Fitting a helical minibinder to the ChpA toxin

The toxin of the bacterial ChpA-ChpR toxin-antitoxin system, an endoribonuclease, posed a problem of mixed chemistry. Its site combined aromatic and aliphatic side chains with charged residues and exposed backbone, so a binder had to cover oily surface without stranding polar groups. Every structure and binding effect described here was computed, and none was measured.

The target sequence: MVGGKTQAPGQGQLLKLDLDPTLGHEHKGFRPVLVVSAALFNRHTGFCWVVPVTTPQKGLPNEIRLPEGLPVYGTLLLSQLRSIDWRARPFTVAGTVPAVFLEDINARLASVLELE

The starting binder, 65 residues in two helices: SEEIEKLRASFKQKTKEAEKKHDEEIEKVDDAEKHLKAIRNYLKEFRKLTKDFAKEFDRLEEEES

Co-folded model of the target and the binder:
């Protein structure tokens, strides 16, 4: 871990971390992800929910393009939502998505889960 | 606390099993409607596991108080 103590990730942050082979072979390696779980949840549990970003589009129904102007480019794969033990996994913070975009992502996740 | 760390380990195991099952299922699906259904089922399971974890975590923290 570079830079000393690790802080809990915040909702809407873009992280770079290794999604290693246990999570999928097609996009192995160090990759950007979007944190979608709330900071309080992340701090209390030691886990966070992340959605990976990819540059190739595969035509999957839950692909959402990141807005322009971010330090990360690509498409979110909602179908690849993962739980990450952020205490045990090295990561760096690459940026934060705009609040309006985060609201759209949360609405889409709620729609898929059929939440009101 | 050791009980909370055991809870975290259990959660990690359960979510990894759900992720593996989902990855295998997604590879077998051959049309868009079945693909969406598989995604919905996965997210529902993932949400349930997370809610169960949060409920037990809160209970254990209250015992600490």
């Amino acid at each position: 871990m570079v830079g000393g103590k690790t802080q809990a990730p915040g909702q809407g942050q873009l992280l770079k971390l290794d999604l290693d082979p246990t999570l999928g072979h097609e996009h192995k390696g160090f990759r950007p992800v979007l944190v979608v779980s709330a900071a309080l949840f992340n701090r209390h549990t030691g886990f966070c929910w992340v959605v990976p970003v990819t540059t190739p589009q595969k035509g999957l129904p839950n692909e959402i393009r990141l807005p322009e102007g971010l330090p990360v480019y690509g498409t979110l794969l909602l179908s690849q939502l993962r739980s990450i033990d952020w205490r045990a996994r090295p990561f760096t913070v690459a940026g934060t998505v705009p609040a309006v975009f985060l609201e759209d992502i949360n609405a889409r996740l709620a729609s898929v889960l059929e939440l009101e | 606390s050791e009980e909370i760390e055991k809870l975290r380990a259990s959660f990690k195991q359960k979510t990894k099993e759900a992720e593996k099952k989902h990855d295998e299922e997604i590879e077998k699906v051959d049309d868009a409607e079945k693909h969406l259904k598989a995604i919905r089922n996965y997210l529902k399971e993932f949400r349930k596991l997370t809610k169960d974890f949060a409920k037990e975590f809160d209970r254990l923290e209250e015992e600490e108080s």

Each candidate was made from the best design so far, called the parent. Substitutions always refer to the binder.

D23V+Y42T+T50D+F57Y likely disfavored complex formation strongly. No reliable pose emerged. In the parent, binder Asp23 and Tyr42 both engaged target Arg82, while Thr50 lay against target Phe41 and Trp49. Removing arginine partners and putting a charge beside aromatic rings were both plausible costs.

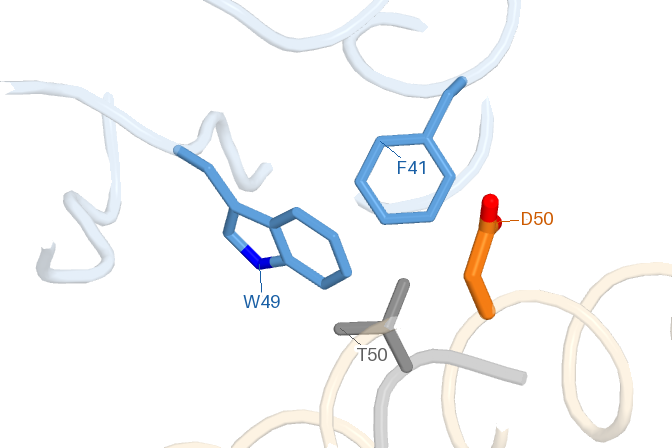
T50D near target Phe41 and Trp49, with the old side chain gray, the new one orange and target residues blue. Dashes in these pictures mark polar contacts in a single prediction; the discussion ignores those that don't recur across predictions.

With H35Y+I39T+R47F+A54W, binding was expected to increase greatly, and this candidate became the parent. On the second helix, Tyr35 kept the histidine's contact with target Leu60, reached Pro61 and hydrogen-bonded to Ser79, which Thr39 also touched. Binder Phe47 replaced a charged side chain and settled against target Trp49, Leu81 and Leu113. Trp54 covered target Phe41, His44 and Thr45, where alanine had made no steady contact. Burying more nonpolar surface probably helped, though no substitution could be credited alone.

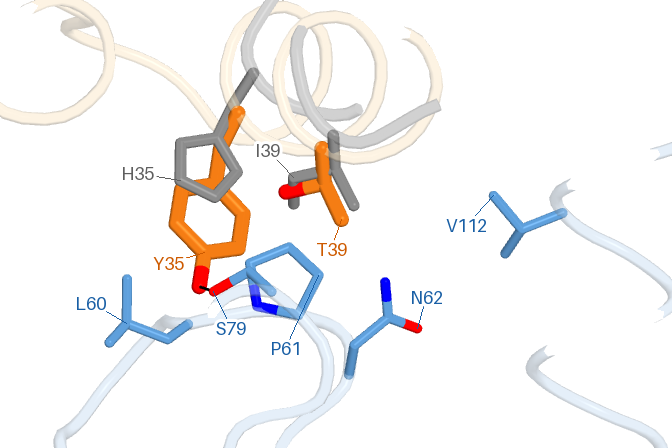
H35Y and I39T with target Leu60, Pro61, Asn62, Ser79 and Val112.

For Y35W+Y42W+F47A+F57W, the prediction was much weaker binding. Ala47 only grazed target Leu113, giving up the ring's contacts with Trp49 and Leu81. Binder Trp35 lost the hydrogen bond to target Ser79, and Trp57 lost touch with Thr45, although Trp42 still bonded to the Leu81 backbone. Larger rings elsewhere apparently could not replace the missing one.

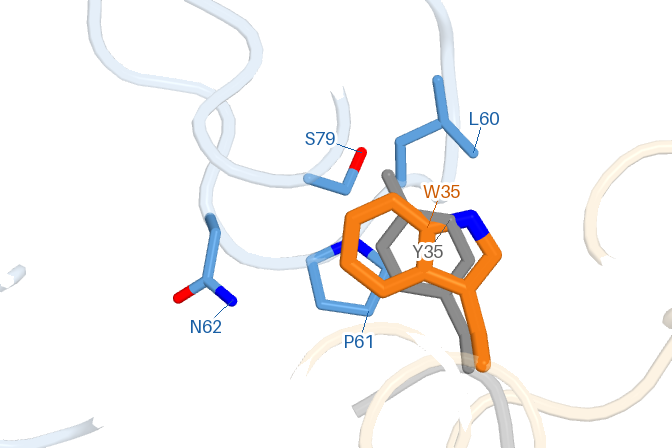
Y35W with target Leu60, Pro61, Asn62 and Ser79.

H22M+R40H+L43T+F57A likely hindered complex formation. Binder Leu43 had rested on target Leu81 and Val112, whereas the smaller, polar threonine just brushed Ser79. His40 and Ala57 also gave up packing, and Met22 traded a bond to the target's Ser79 backbone for contact with Gln80. The interface seemed to have thinned in several places.

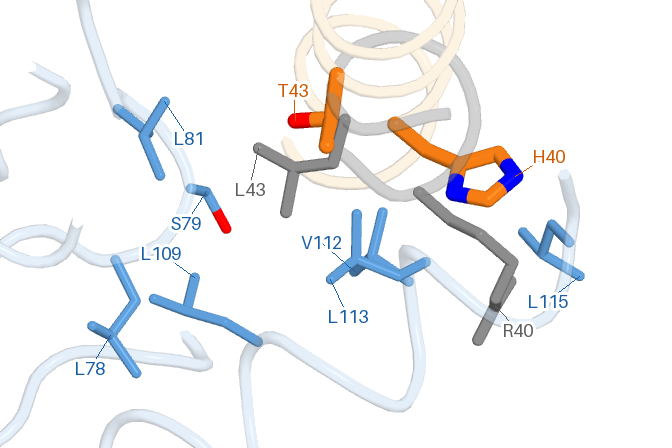
L43T and R40H near target Leu78, Ser79, Leu81, Val112 and Leu115.

Once E19Q+D23Q+R40Q+L43G was introduced, binding was expected to decrease. On the first helix, the neutral glutamines hydrogen-bonded to target Gln80 but could not reproduce the acids' salt bridges with Arg82. Gln40 shifted from target Val112 to Glu114, and Gly43 had no side chain to cover Leu81, while glycine also tends to destabilize helices.

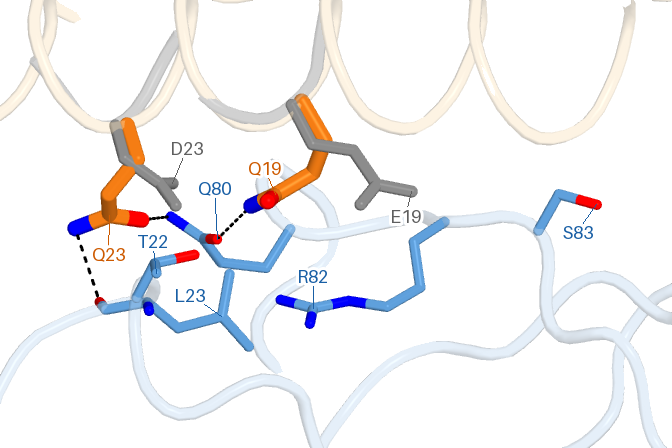
E19Q and D23Q near target Leu23, Gln80, Arg82 and Ser83.

The modelled consequence of E27I+F47A+F53H was a large loss of binding. Position 27 made no steady contact either way. Ala47 again abandoned target Trp49 and Leu81, and His53 kept Thr45 but lost the target's Phe41 and Phe47. Both changes stripped cover from aromatic surface, a plausible explanation.

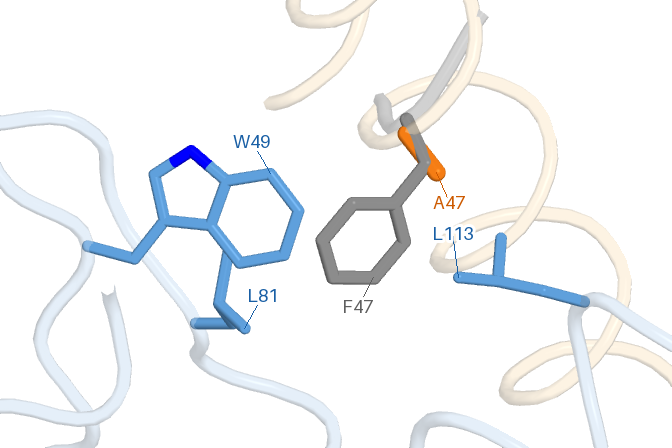
F47A with target Trp49, Leu81 and Leu113.

F11Y+D23L+E27R+Y42I likely worked strongly against complex formation, and the binder could not be placed with confidence. The parent's Phe11 had lain on target Phe47. As in the first candidate, Asp23 and Tyr42 were replaced together, which may have cost the salt bridge to target Arg82 and the hydrogen bond to the Leu81 backbone.

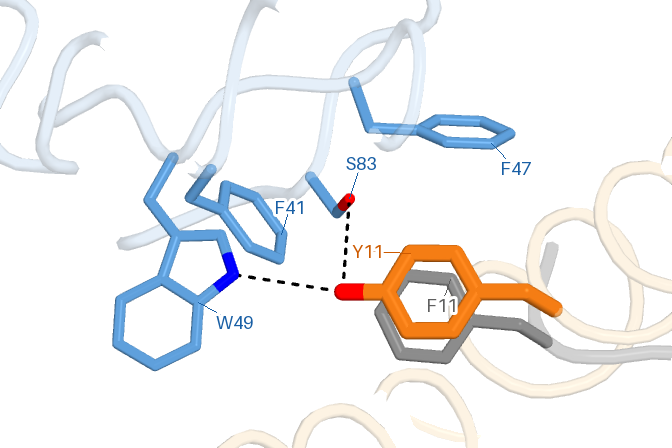
F11Y near target Phe41, Phe47, Trp49 and Ser83.

With E19V+F46Y+F57Y+E61M, binding was expected to fall sharply. Tyr46 gained hydrogen bonds to target Ser83 but lost the phenylalanine's contact with Trp49. Neither Val19 nor the unchanged binder Asp23 paired with the charge of target Arg82. Tyr57 bonded to the target's His44 backbone, and Met61 made no steady contact. The new hydrogen bonds seemed poor compensation for lost packing and salt bridges.

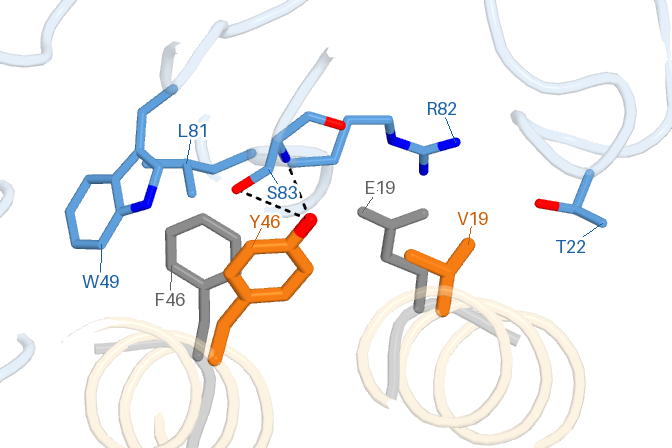
F46Y and E19V near target Trp49, Leu81, Arg82 and Ser83.

For H22N+L43F+T50N+E61I, the prediction was stronger binding, and it became the parent. Phe43 kept the leucine's contacts with target Leu81 and Val112 and added Leu78, Leu109 and Leu113, suggesting a hydrophobic pocket with room for a ring. Asn50 gave up target Phe41 but hydrogen-bonded to Trp49. Asn22 preserved the bond to the target's Ser79 backbone, and Ile61 had no steady partner. Better filling was an appealing explanation, though it was never isolated.

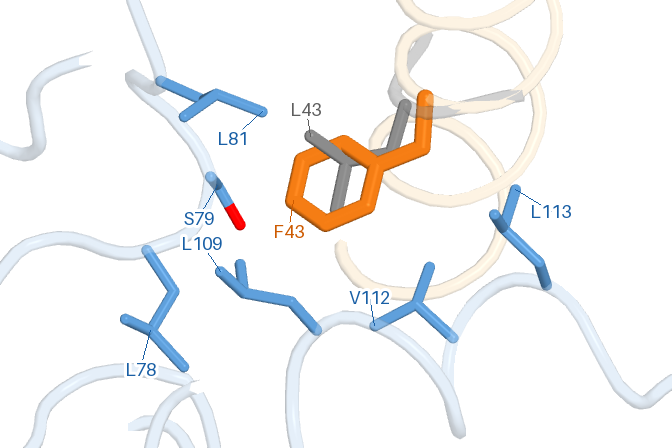
L43F among target Leu78, Ser79, Leu81, Leu109, Val112 and Leu113.

K44F+F46W+W54T+F57K likely weakened the complex greatly, and no trustworthy pose was found. Binder Lys44 had hardly touched the target, but Trp54 and Phe57 had both covered its His44 and Thr45. Polar replacements may have exposed that patch, while tryptophan may have been too bulky for Phe46's place between target Trp49 and Arg82.

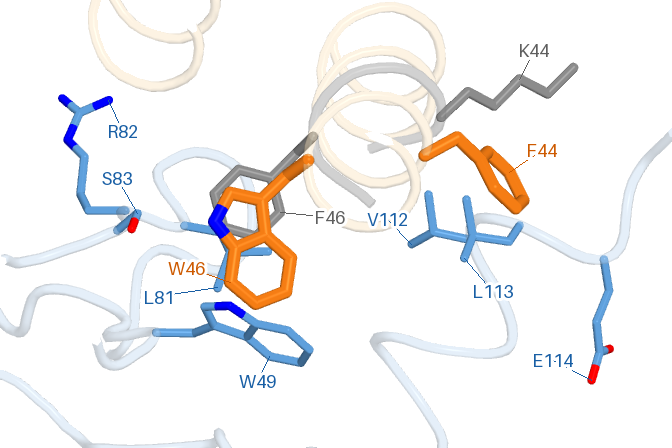
F46W and K44F, with the variant laid onto the earlier design's pose, near target Trp49, Arg82, Leu113 and Glu114.

In the I26K+N50K+F57L variant, binding was expected to drop steeply. Lys50 lay against target Phe41 and Trp49 without the asparagine's hydrogen bond. Like the earlier aspartate, it put a charge where neutral side chains may fit better. Lys26 exchanged packing on target Gln80 for a bond to the Ser79 backbone, and Leu57 lost Thr45.

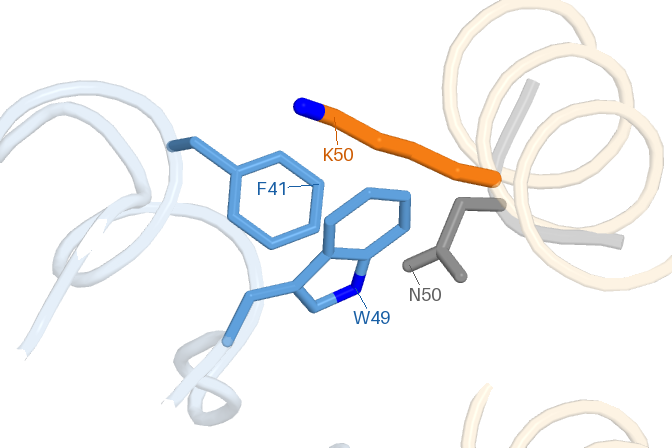
N50K with target Phe41 and Trp49.

E19D+F46M+F47V+F57Y brought a large predicted loss of binding, with no dependable pose. The parent's adjacent Phe46 and Phe47 had both contacted target Trp49 and Leu81, and methionine and valine probably could not match their broad faces. Aspartate also had less reach than Glu19 toward the target's Ser83 backbone.

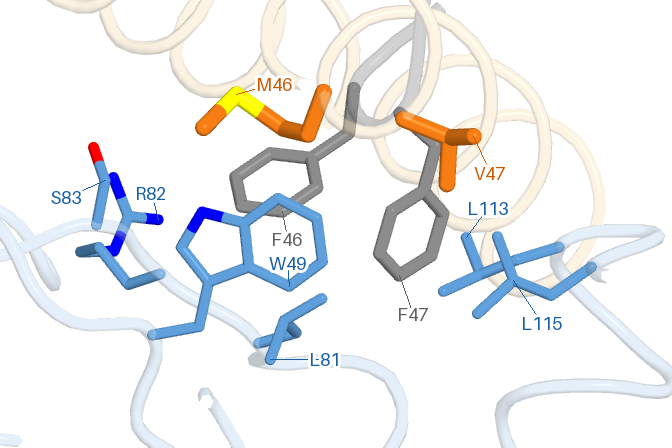
F46M and F47V near target Trp49, Leu81, Arg82, Ser83 and Leu113.

F11H+I26L+N41D likely favored complex formation, and this candidate became the parent. His11 stayed on target Phe47, Leu26 moved from target Gln80 to Ser79, and Asp41, like the asparagine, made no steady contact. Elsewhere, binder Arg40 and Phe53 gained packing while Tyr35 lost a hydrogen bond. These modest shifts did not clearly explain the gain.

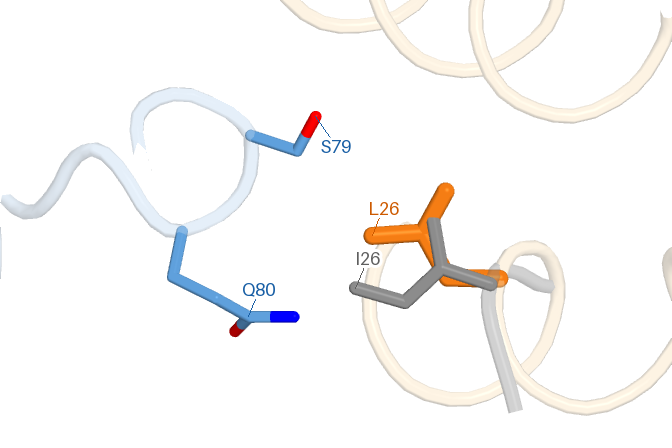
I26L with target Ser79 and Gln80.

With R8A+K12R+R40E, binding was expected to decline. Arg12 preserved the lysine's salt bridge to target Asp85, but Ala8 lost its own, along with a bond to the Thr45 backbone. Binder Arg40 had stretched along target Val112, Leu113, Leu115 and Glu116, bonding to the Leu115 backbone. Glutamate only skimmed this acidic tail, perhaps because like charges repelled.

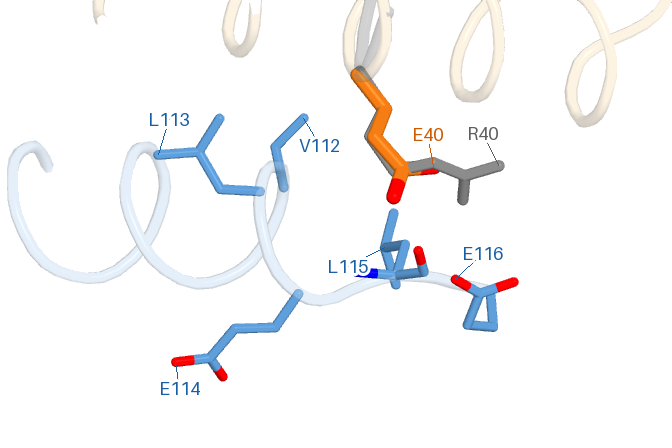
R40E beside target Val112, Leu113, Glu114, Leu115 and Glu116.

For E19I+L26T+F46S, the computed outcome was far weaker binding, and the pose was uncertain. Serine was presumably too small to span target Trp49, Leu81, Arg82 and Ser83 as Phe46 had. Isoleucine could not supply Glu19's side-chain hydrogen bond to target Ser83, and threonine offered less nonpolar surface than Leu26 had placed against Ser79.

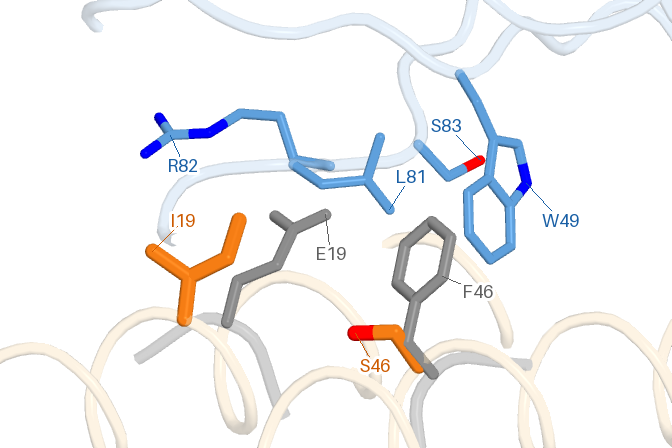
F46S and E19I near target Trp49, Leu81, Arg82 and Ser83.

T39V+R40K+F47L+F57L likely disfavored complex formation. Val39 lacked the hydroxyl that had bonded to target Ser79. Lys40 formed a salt bridge with target Glu116 but lost the arginine's backbone bond and wider packing, suggesting that charge alone was insufficient. Leu47 lost target Leu81, while Leu57 kept His44 and Thr45.

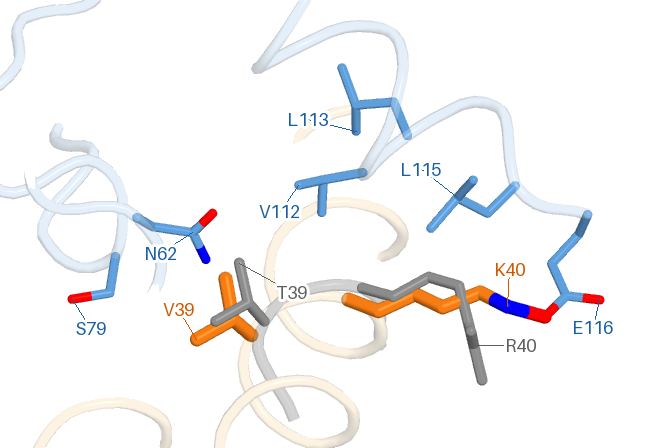
R40K and T39V near target Ser79, Val112, Leu115 and Glu116.

The best design overall combined H35Y+I39T+R47F+A54W, H22N+L43F+T50N+E61I and F11H+I26L+N41D. It had a confidently modelled interface and was predicted to bind far better than the starting binder.

Its sequence: SEEIEKLRASHKQKTKEAEKKNDEELEKVDDAEKYLKATRDYFKEFFKLNKDFWKEFDRLIEEES

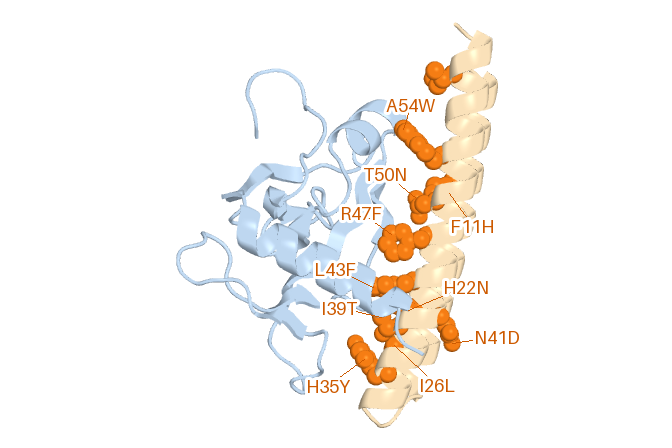
The final complex, with the target pale blue, the binder pale orange and side chains that differ from the start as orange spheres.

Because substitutions came in groups, preferences at single positions remained inferences. The predictions favored an aromatic face on the binder's second helix: Phe43 among the target's leucines, Phe46 and Phe47 against its Trp49 and Leu81, and Phe53, Trp54 and Phe57 over the patch around its Thr45. Neutral hydrogen-bonding side chains suited the polar groups nearby, with binder Asn22 and Thr39 at target Ser79, Tyr42 at the Leu81 backbone and Asn50 at Trp49.

Around that core, the predictions favored binder Glu19 and Asp23 near target Arg82, Arg8 and Lys12 near Asp85, and Arg40 along the target's tail. They argued against shrinking the central hydrophobic side chains, replacing Phe46 even with another ring, putting a charge at position 50, or removing the acids that faced the target's Arg82.